# Designing a minibinder against a DUF6292 family protein

The target is a DUF6292 family protein from Amycolatopsis magusensis, possibly a single domain of it.

Target sequence: MVPLLETNFELTRALRAYTAAVGSACGAGPESCTVDAGTPASAYIALDGRLPRYPDRDVALIWDERFGWAMAVETHSAEDLLVVAYLGHDLLARPAKVARFAANVLAGRPGLLEPPRLREAGAHDWLTDRLRPYVTELLKAS

The binder is a 74-residue protein with three helices.

Starting design: SDAEAARELQRAIRFLNYKIRNRVEGSVISLDLLEDAQDLIDRFSGSEDPEVKELLEKLKELVEEEVEKLLKKR

The two are predicted to dock like this:
């Protein structure tokens, strides 16, 4: 059997729209956002802020379908990300909530260090349906 | 600019490394993500800046390795 591409165009579109909305709430443009609708579905947002503990390190938000949103810093090698806080229970937190989380962590507030186990990877039709409203909002803005 | 190129390449490398480290056993990185990374490689391939060239080599190696895994994956 030919290996099938694990492509989900609908999830990719929805995740891009959601991630862009979160990025916008955090002051990051679409050029700072990357998504992957593979398994696990994931997203990345580069941020301009700095953590007090790591003032010389780039920071990013990472979303993972299993663990939700997290704040991470780049390591000294600049090739890895170290998670410093997880948002917690809200897998698909609204953009404003993620922005408040990011602002709190950048201000030095501690967060969860253990990844919350919110769901198993997969079931991407469910995820696409939950994220579809963000596609609608993006189309209205265009 | 070469500084903007380096930042974009670094972001792509960081996200790909995250995906490699945190993937579900038996899963692959999506072709869309790998194609996006290849587009960055193509876009900046003409740079003469040593840092950009080094980042291009790193990203290219990562993409090649993951494409190979994708072609083997069922």
């Amino acid at each position: 059997m030919v290996p099938l591409l694990e492509t989900n165009f609908e999830l990719t579109r929805a995740l891009r729209a959601y991630t862009a909305a979160v990025g916008s709430a955090c002051g990051a443009g679409p050029e700072s956002c990357t998504v992957d609708a593979g398994t696990p579905a994931s997203a990345y947002i580069a941020l301009d802020g700095r953590l007090p503990r790591y003032p010389d390190r780039d920071v990013a938000l990472i979303w993972d379908e299993r663990f939700g949103w997290a704040m991470a810093v780049e390591t000294h090698s600049a090739e890895d990300l170290l998670v410093v806080a997880y948002l917690g229970h809200d897998l698909l937190a609204r953009p404003a909530k993620v922005a408040r989380f990011a602002a709190n962590v950048l201000a030095g507030r501690p967060g969860l260090l253990e990844p919350p186990r919110l769901r198993e990877a997969g079931a991407h039709d469910w995820l696409t349906d939950r994220l579809r409203p963000y596609v609608t909002e993006l189309l209205k803005a265009s | 600019s070469d500084a903007e190129a380096a930042r974009e390449l670094q972001r792509a490398i960081r996200f790909l490394n995250y995906k490699i480290r945190n993937r579900v056993e038996g899963s692959v990185i999506s072709l869309d993500l790998l194609e996006d990374a290849q587009d960055l490689i193509d876009r900046f391939s003409g740079s003469e800046d040593p840092e950009v060239k080094e980042l291009l080599e790193k990203l290219k190696e990562l993409v090649e390795e993951e494409v190979e895994k994708l072609l083997k994956k069922r």

The target site centers on strands carrying Thr34, Asp36, Ser42, Tyr44 and Ile62, bordered by a helical region and by loops, one of which holds Glu79 and Asp80. All structures and binding effects described here are computed predictions, not measurements. Each mutant is made from the working design, the best so far, and compared with it.

## 1. S30R

Binder Ser30, in the loop after helix 1, hydrogen-bonds to target Asp36. With arginine there, the mutant ranks about the same. Arg30 forms a salt bridge with that aspartate and rests against target Gly38, so one polar link probably just substitutes for another. Serine stays.

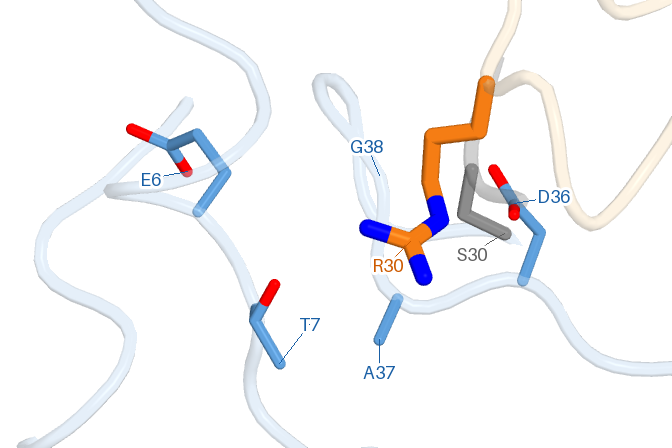
S30R near target Asp36, Ala37 and Gly38, with the old side chain gray, the new one orange and the target's residues blue. The close-ups each come from a single predicted structure, whose polar contacts are dashed; some don't hold up in repeat predictions, and the text doesn't count them.

## 2. F15N

Phe15, on binder helix 1, lies across target Thr34, Val35, Asp36, Ser42, Ala43 and Tyr44. Asparagine in its place is predicted to diminish binding. The mutant cannot be placed on the target with confidence, so its contacts are unknown. A small polar amide presumably cannot cover this strand surface as the ring does.

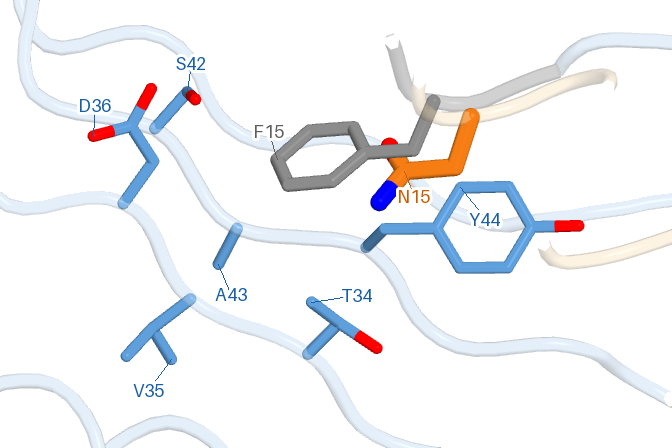
F15N with target Thr34, Asp36, Ser42 and Tyr44.

## 3. R11H

Arg11 of binder helix 1 leans on target Tyr44 and Ala46. The histidine mutant ranks better and becomes the working design. His11 touches the same residues, so the contacts alone do not explain the gain. A compact ring may settle against the tyrosine more easily than a long, flexible chain.

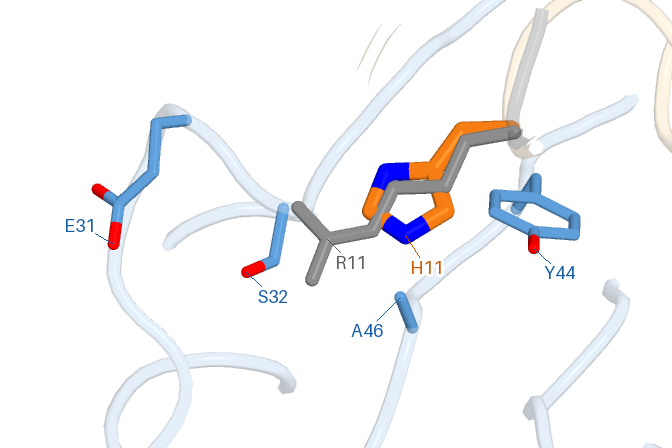
R11H beside target Tyr44 and Ala46.

## 4. N17K+K19I

Both changes fall on binder helix 1. Asn17 hydrogen-bonds to the backbone of target Glu79, while Lys19 makes a salt bridge with target Asp36 and hydrogen bonds to Ser42 and the Pro40 backbone.

Predicted binding is essentially unchanged, and neither change is kept. Lys17 gains a salt bridge with target Glu79, whereas Ile19 only touches target Asp36. A gain at one position may offset a loss at the other.

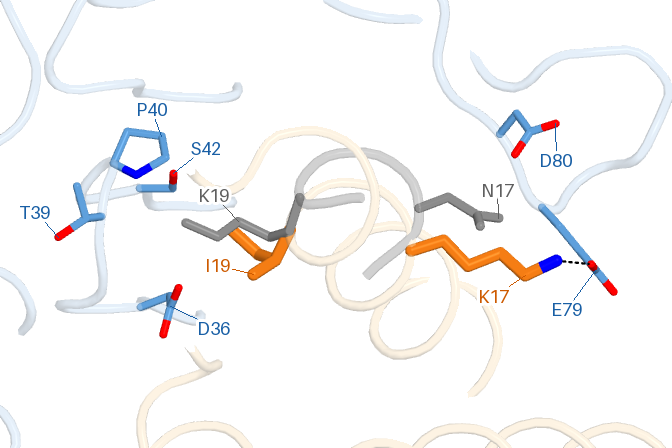
N17K+K19I with target Asp36, Pro40, Ser42 and Glu79.

## 5. S27G+D32E

In the working design, neither Ser27 in the binder's loop nor Asp32 on helix 2 holds a steady contact with the target. The double mutant is expected to be a stronger binder, and both changes are carried forward.

Gly27 grazes target Thr39, and Glu32 reaches target Thr12. The binder also shifts: His11 hydrogen-bonds to target Tyr44, and Tyr18 gives up its hydrogen bond to target Asp64 while meeting Leu81. A more flexible loop or a longer side chain could each help, and the credit cannot be divided.

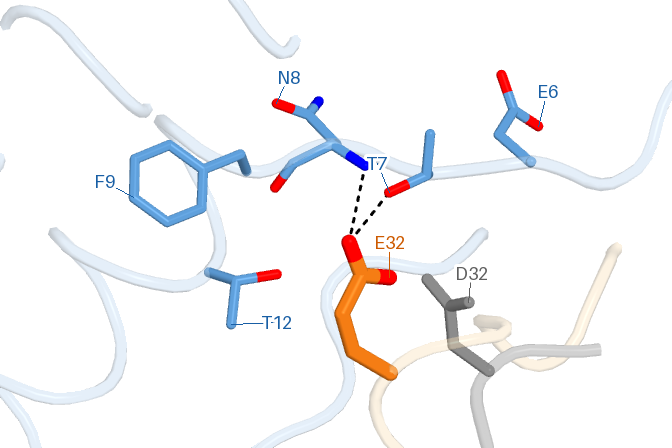
D32E near target Asn8, Phe9 and Thr12.

## 6. N17S

Binder Asn17 rests against target Glu79 and hydrogen-bonds to its backbone. Serine brings a large predicted loss, and no reliable binding arrangement emerges. Since lysine was tolerated here alongside K19I, the amide itself may be replaceable. Serine is probably too short to engage this target loop.

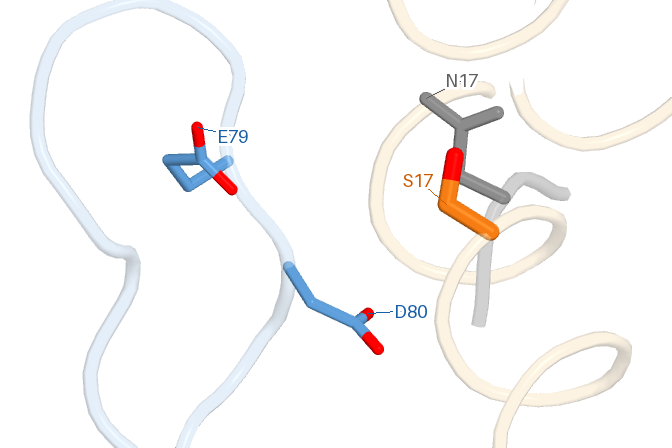
N17S beside target Glu79 and Asp80.

## 7. Y18L+E32G

Tyr18 on binder helix 1 contacts target Ile62 and Leu81, and binder Glu32 touches target Thr12. This mutant ranks far worse. Leu18 keeps Ile62 but loses Leu81, and Gly32 has no lasting contact. Reduced hydrophobic coverage and a helix-weakening glycine are both plausible causes.

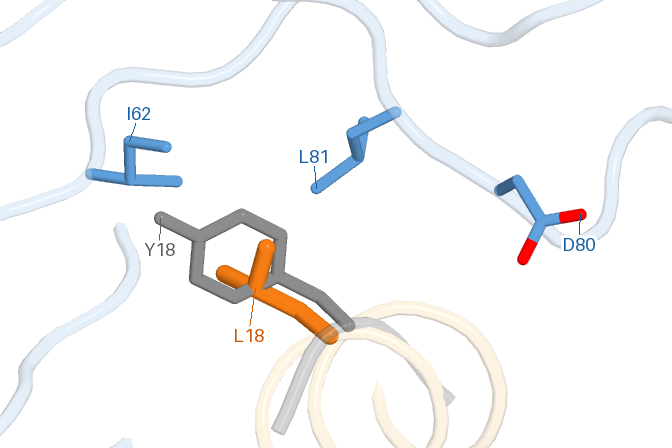
Y18L with target Ile62 and Leu81.

## 8. L33I

Leu33, on binder helix 2, sits against target Asp36. Its isomer isoleucine is predicted to bind worse. Ile33 keeps that contact, but binder Tyr18 trades target Leu81 for a hydrogen bond to Asp64. The contacts offer no clear cause, though branching next to the backbone may suit this helix less well.

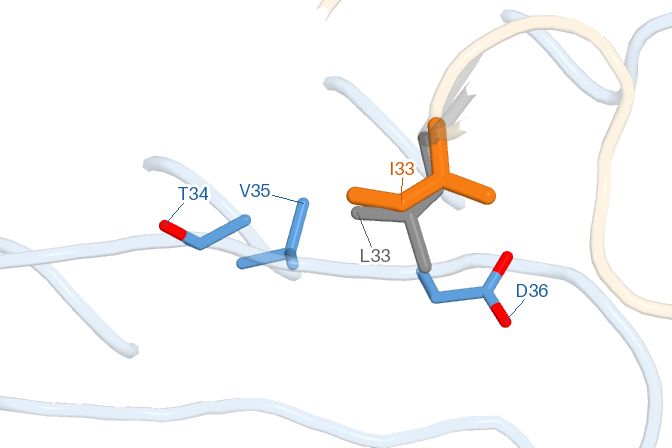
L33I near target Thr34, Val35 and Asp36.

## 9. F15W+E32A

Binder Phe15 covers the target strands around Val35 and Tyr44, while binder Glu32 meets target Thr12. Together, these changes are predicted to diminish binding sharply. Trp15 reaches target Ile62 but leaves Val35 and Asp36, and Ala32 makes no steady contact. The larger ring may fit poorly, but this mutant alone cannot apportion the loss.

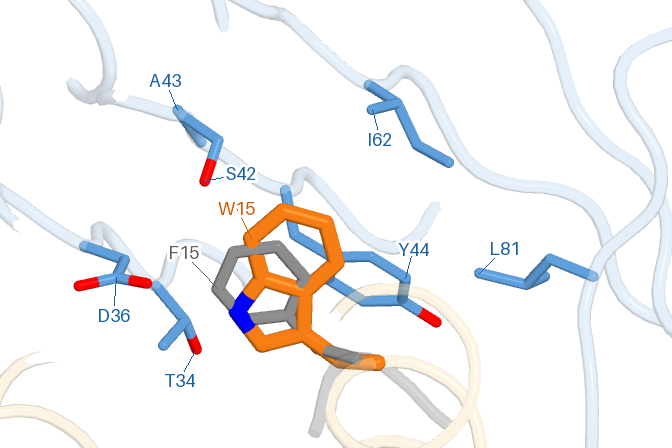
F15W with target Thr34, Ser42, Tyr44 and Ile62.

## 10. I29P

Ile29, in the binder's loop, only brushes target Asp36. The proline mutant ranks worse. Pro29 makes the same faint contact, while binder Tyr18 and Arg21 stop resting on target Leu81 and Asp80, respectively. Proline may constrain the loop in a way that alters how helix 1 sits.

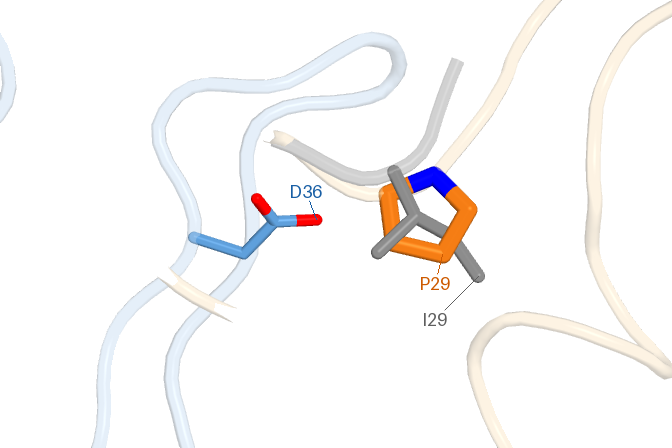
I29P near target Asp36.

## 11. F15W

Here tryptophan alone replaces binder Phe15, the residue spanning the target strands from Thr34 to Tyr44. The result is a predicted loss, though smaller than with E32A added.

Trp15 again exchanges target Val35 and Asp36 for Ile62. With asparagine also ranking worse, the surface appears to suit a ring of phenylalanine's size. The comparison with mutant 9 suggests that E32A carries a cost too, at least alongside tryptophan.

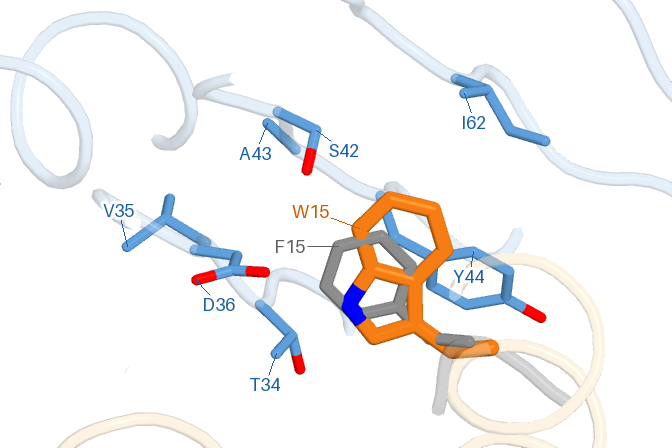
F15W with target Val35, Asp36, Tyr44 and Ile62.

## 12. R14L+I29K

Arg14 on binder helix 1 forms a salt bridge with target Asp58 and lies against Glu74 and Leu81. Binder Ile29 has only a glancing contact with target Asp36. The mutant is expected to be a much weaker binder.

The binder shifts, leaving Leu14 among target Glu74, Ala78, Glu79, Asp80 and Leu81, and Lys29 without a steady partner. Losing a positive charge in such acidic surroundings is the likely problem, although I29K may contribute.

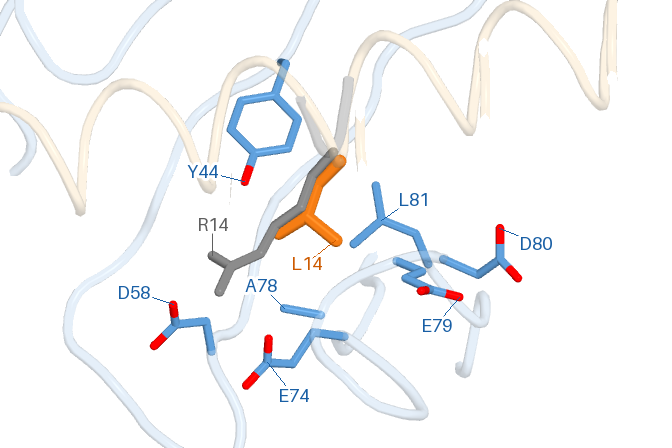
R14L with target Asp58, Glu74, Glu79 and Leu81.

## 13. L70V

Leu70, on binder helix 3, touches target Leu5. Valine makes no appreciable difference to predicted binding and is not kept. Val70 contacts both Leu4 and Leu5 of the target, suggesting that either hydrophobic side chain serves at this edge.

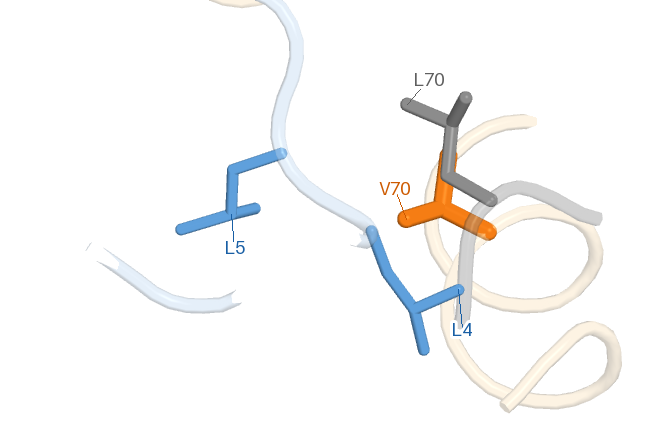
L70V beside target Leu4 and Leu5.

## 14. K19R+S30T

Binder Lys19 links to target Asp36, Pro40 and Ser42, and binder Ser30 hydrogen-bonds to target Asp36 through both backbone and side chain. The mutant ranks far worse.

Arg19 and Thr30 retain all these links, and Thr30 adds a contact with target Ala37, so the contacts do not account for the loss. Enlarging both side chains around the same aspartate might strain the fit.

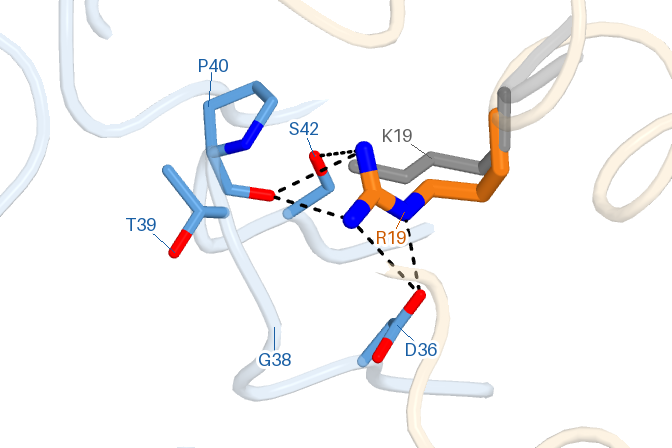
K19R with target Asp36, Pro40 and Ser42.

## 15. K73W

Lys73, near the end of binder helix 3, rests on target Pro3. With tryptophan, the ranking holds about level, and lysine stays. Trp73 finds no stable contact, so its large ring apparently adds nothing to the interface.

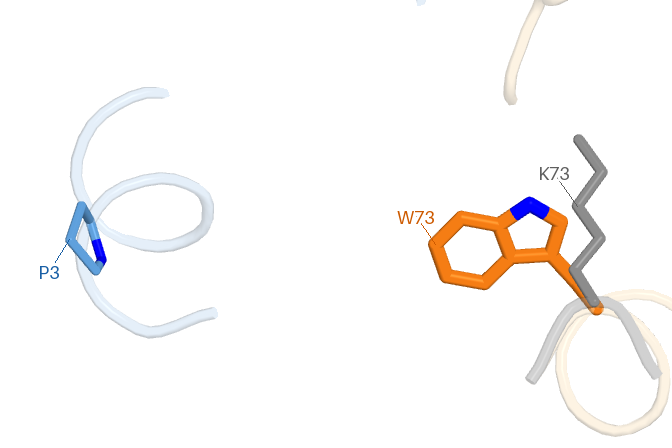
K73W near target Pro3.

## 16. K73L

Leucine now replaces binder Lys73, the neighbor of target Pro3. Predicted binding is about the same, and the change is dropped. Leu73 also lacks a steady partner, suggesting that the Pro3 contact matters little. In both position 73 mutants, binder Glu32 leaves target Thr12, so that contact may be dispensable too.

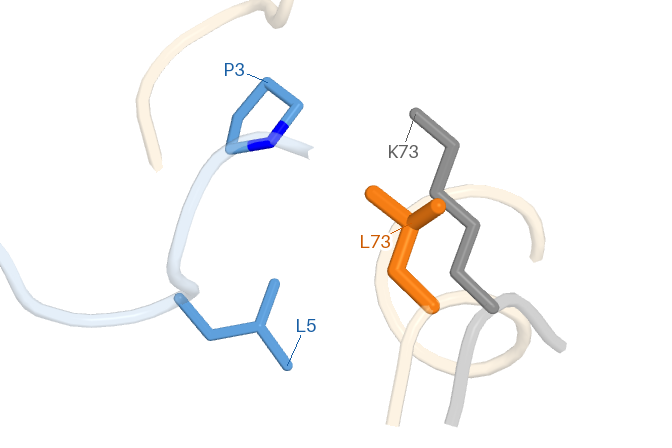
K73L near target Pro3 and Leu5.

## 17. S30H

Binder Ser30 holds target Asp36 by backbone and side-chain hydrogen bonds. The histidine mutant is predicted to bind far worse. His30 keeps the backbone bond and touches target Ala37, but loses the side-chain bond.

Size alone is an unlikely explanation, since arginine was tolerated in the starting design. Arginine still engaged the aspartate, whereas histidine may add rigid bulk without that compensation.

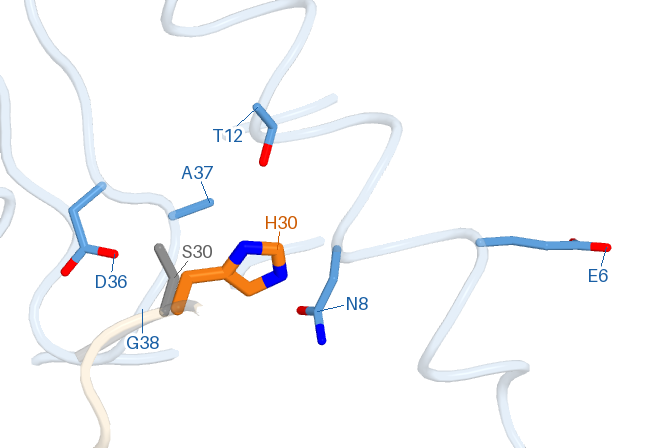
S30H with target Asp36, Ala37 and Gly38.

## 18. A37F

Ala37, on binder helix 2, has no steady contact with the target. Phenylalanine is predicted to boost binding, and the change is kept. Phe37 reaches target Thr34, which binder Phe15 also touches, so it probably extends the covered patch of strand. Elsewhere, binder Arg14 regains a salt bridge with target Glu74, but this also appears in mutants that rank worse.

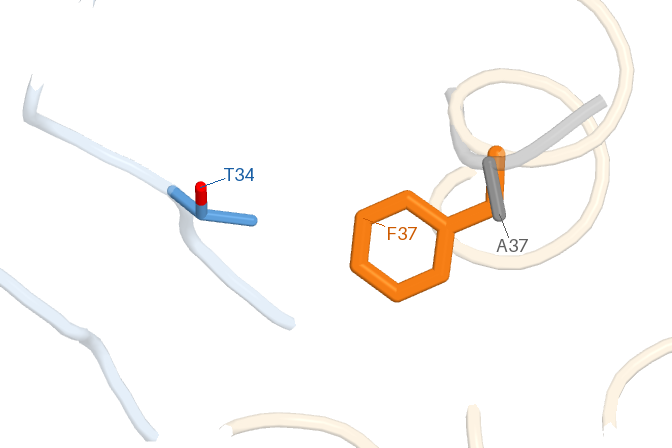
A37F beside target Thr34.

## The resulting design

The best design overall carries R11H+S27G+D32E+A37F. It ranks far better than the starting design, and its interface is predicted with confidence.

Final sequence: SDAEAARELQHAIRFLNYKIRNRVEGGVISLELLEDFQDLIDRFSGSEDPEVKELLEKLKELVEEEVEKLLKKR

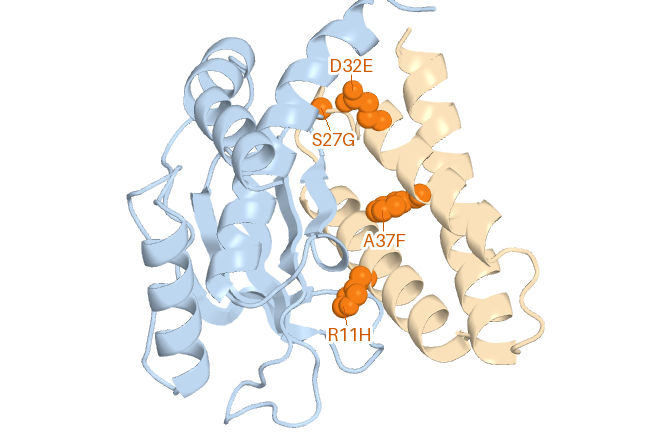
The final complex, with the target pale blue, the binder pale orange and side chains that differ from the start as orange spheres.

## What this target wants from a binder

On the target's strands, the predictions favor aromatic side chains of suitable size: binder Phe15 across the center, His11 against target Tyr44 and Phe37 against target Thr34. Binder Tyr18, over target Ile62, also seems worth keeping, though it was changed only as part of a pair.

Around this patch, they favor polar partners for the target's acidic residues. Binder Arg14 pairs with target Asp58 and Glu74, binder Asn17 reaches the target Glu79 backbone, and binder Lys19 and Ser30 hold target Asp36. Gly27 and Glu32 in the binder are favored together, while its positions 70 and 73 appear tolerant.

The binder changes to avoid, by these predictions, are asparagine or tryptophan at 15, serine at 17, proline at 29, histidine at 30 and isoleucine at 33. Evidence from paired changes also argues against removing the charge at 14, cutting back the side chain at 32, or combining arginine at 19 with threonine at 30.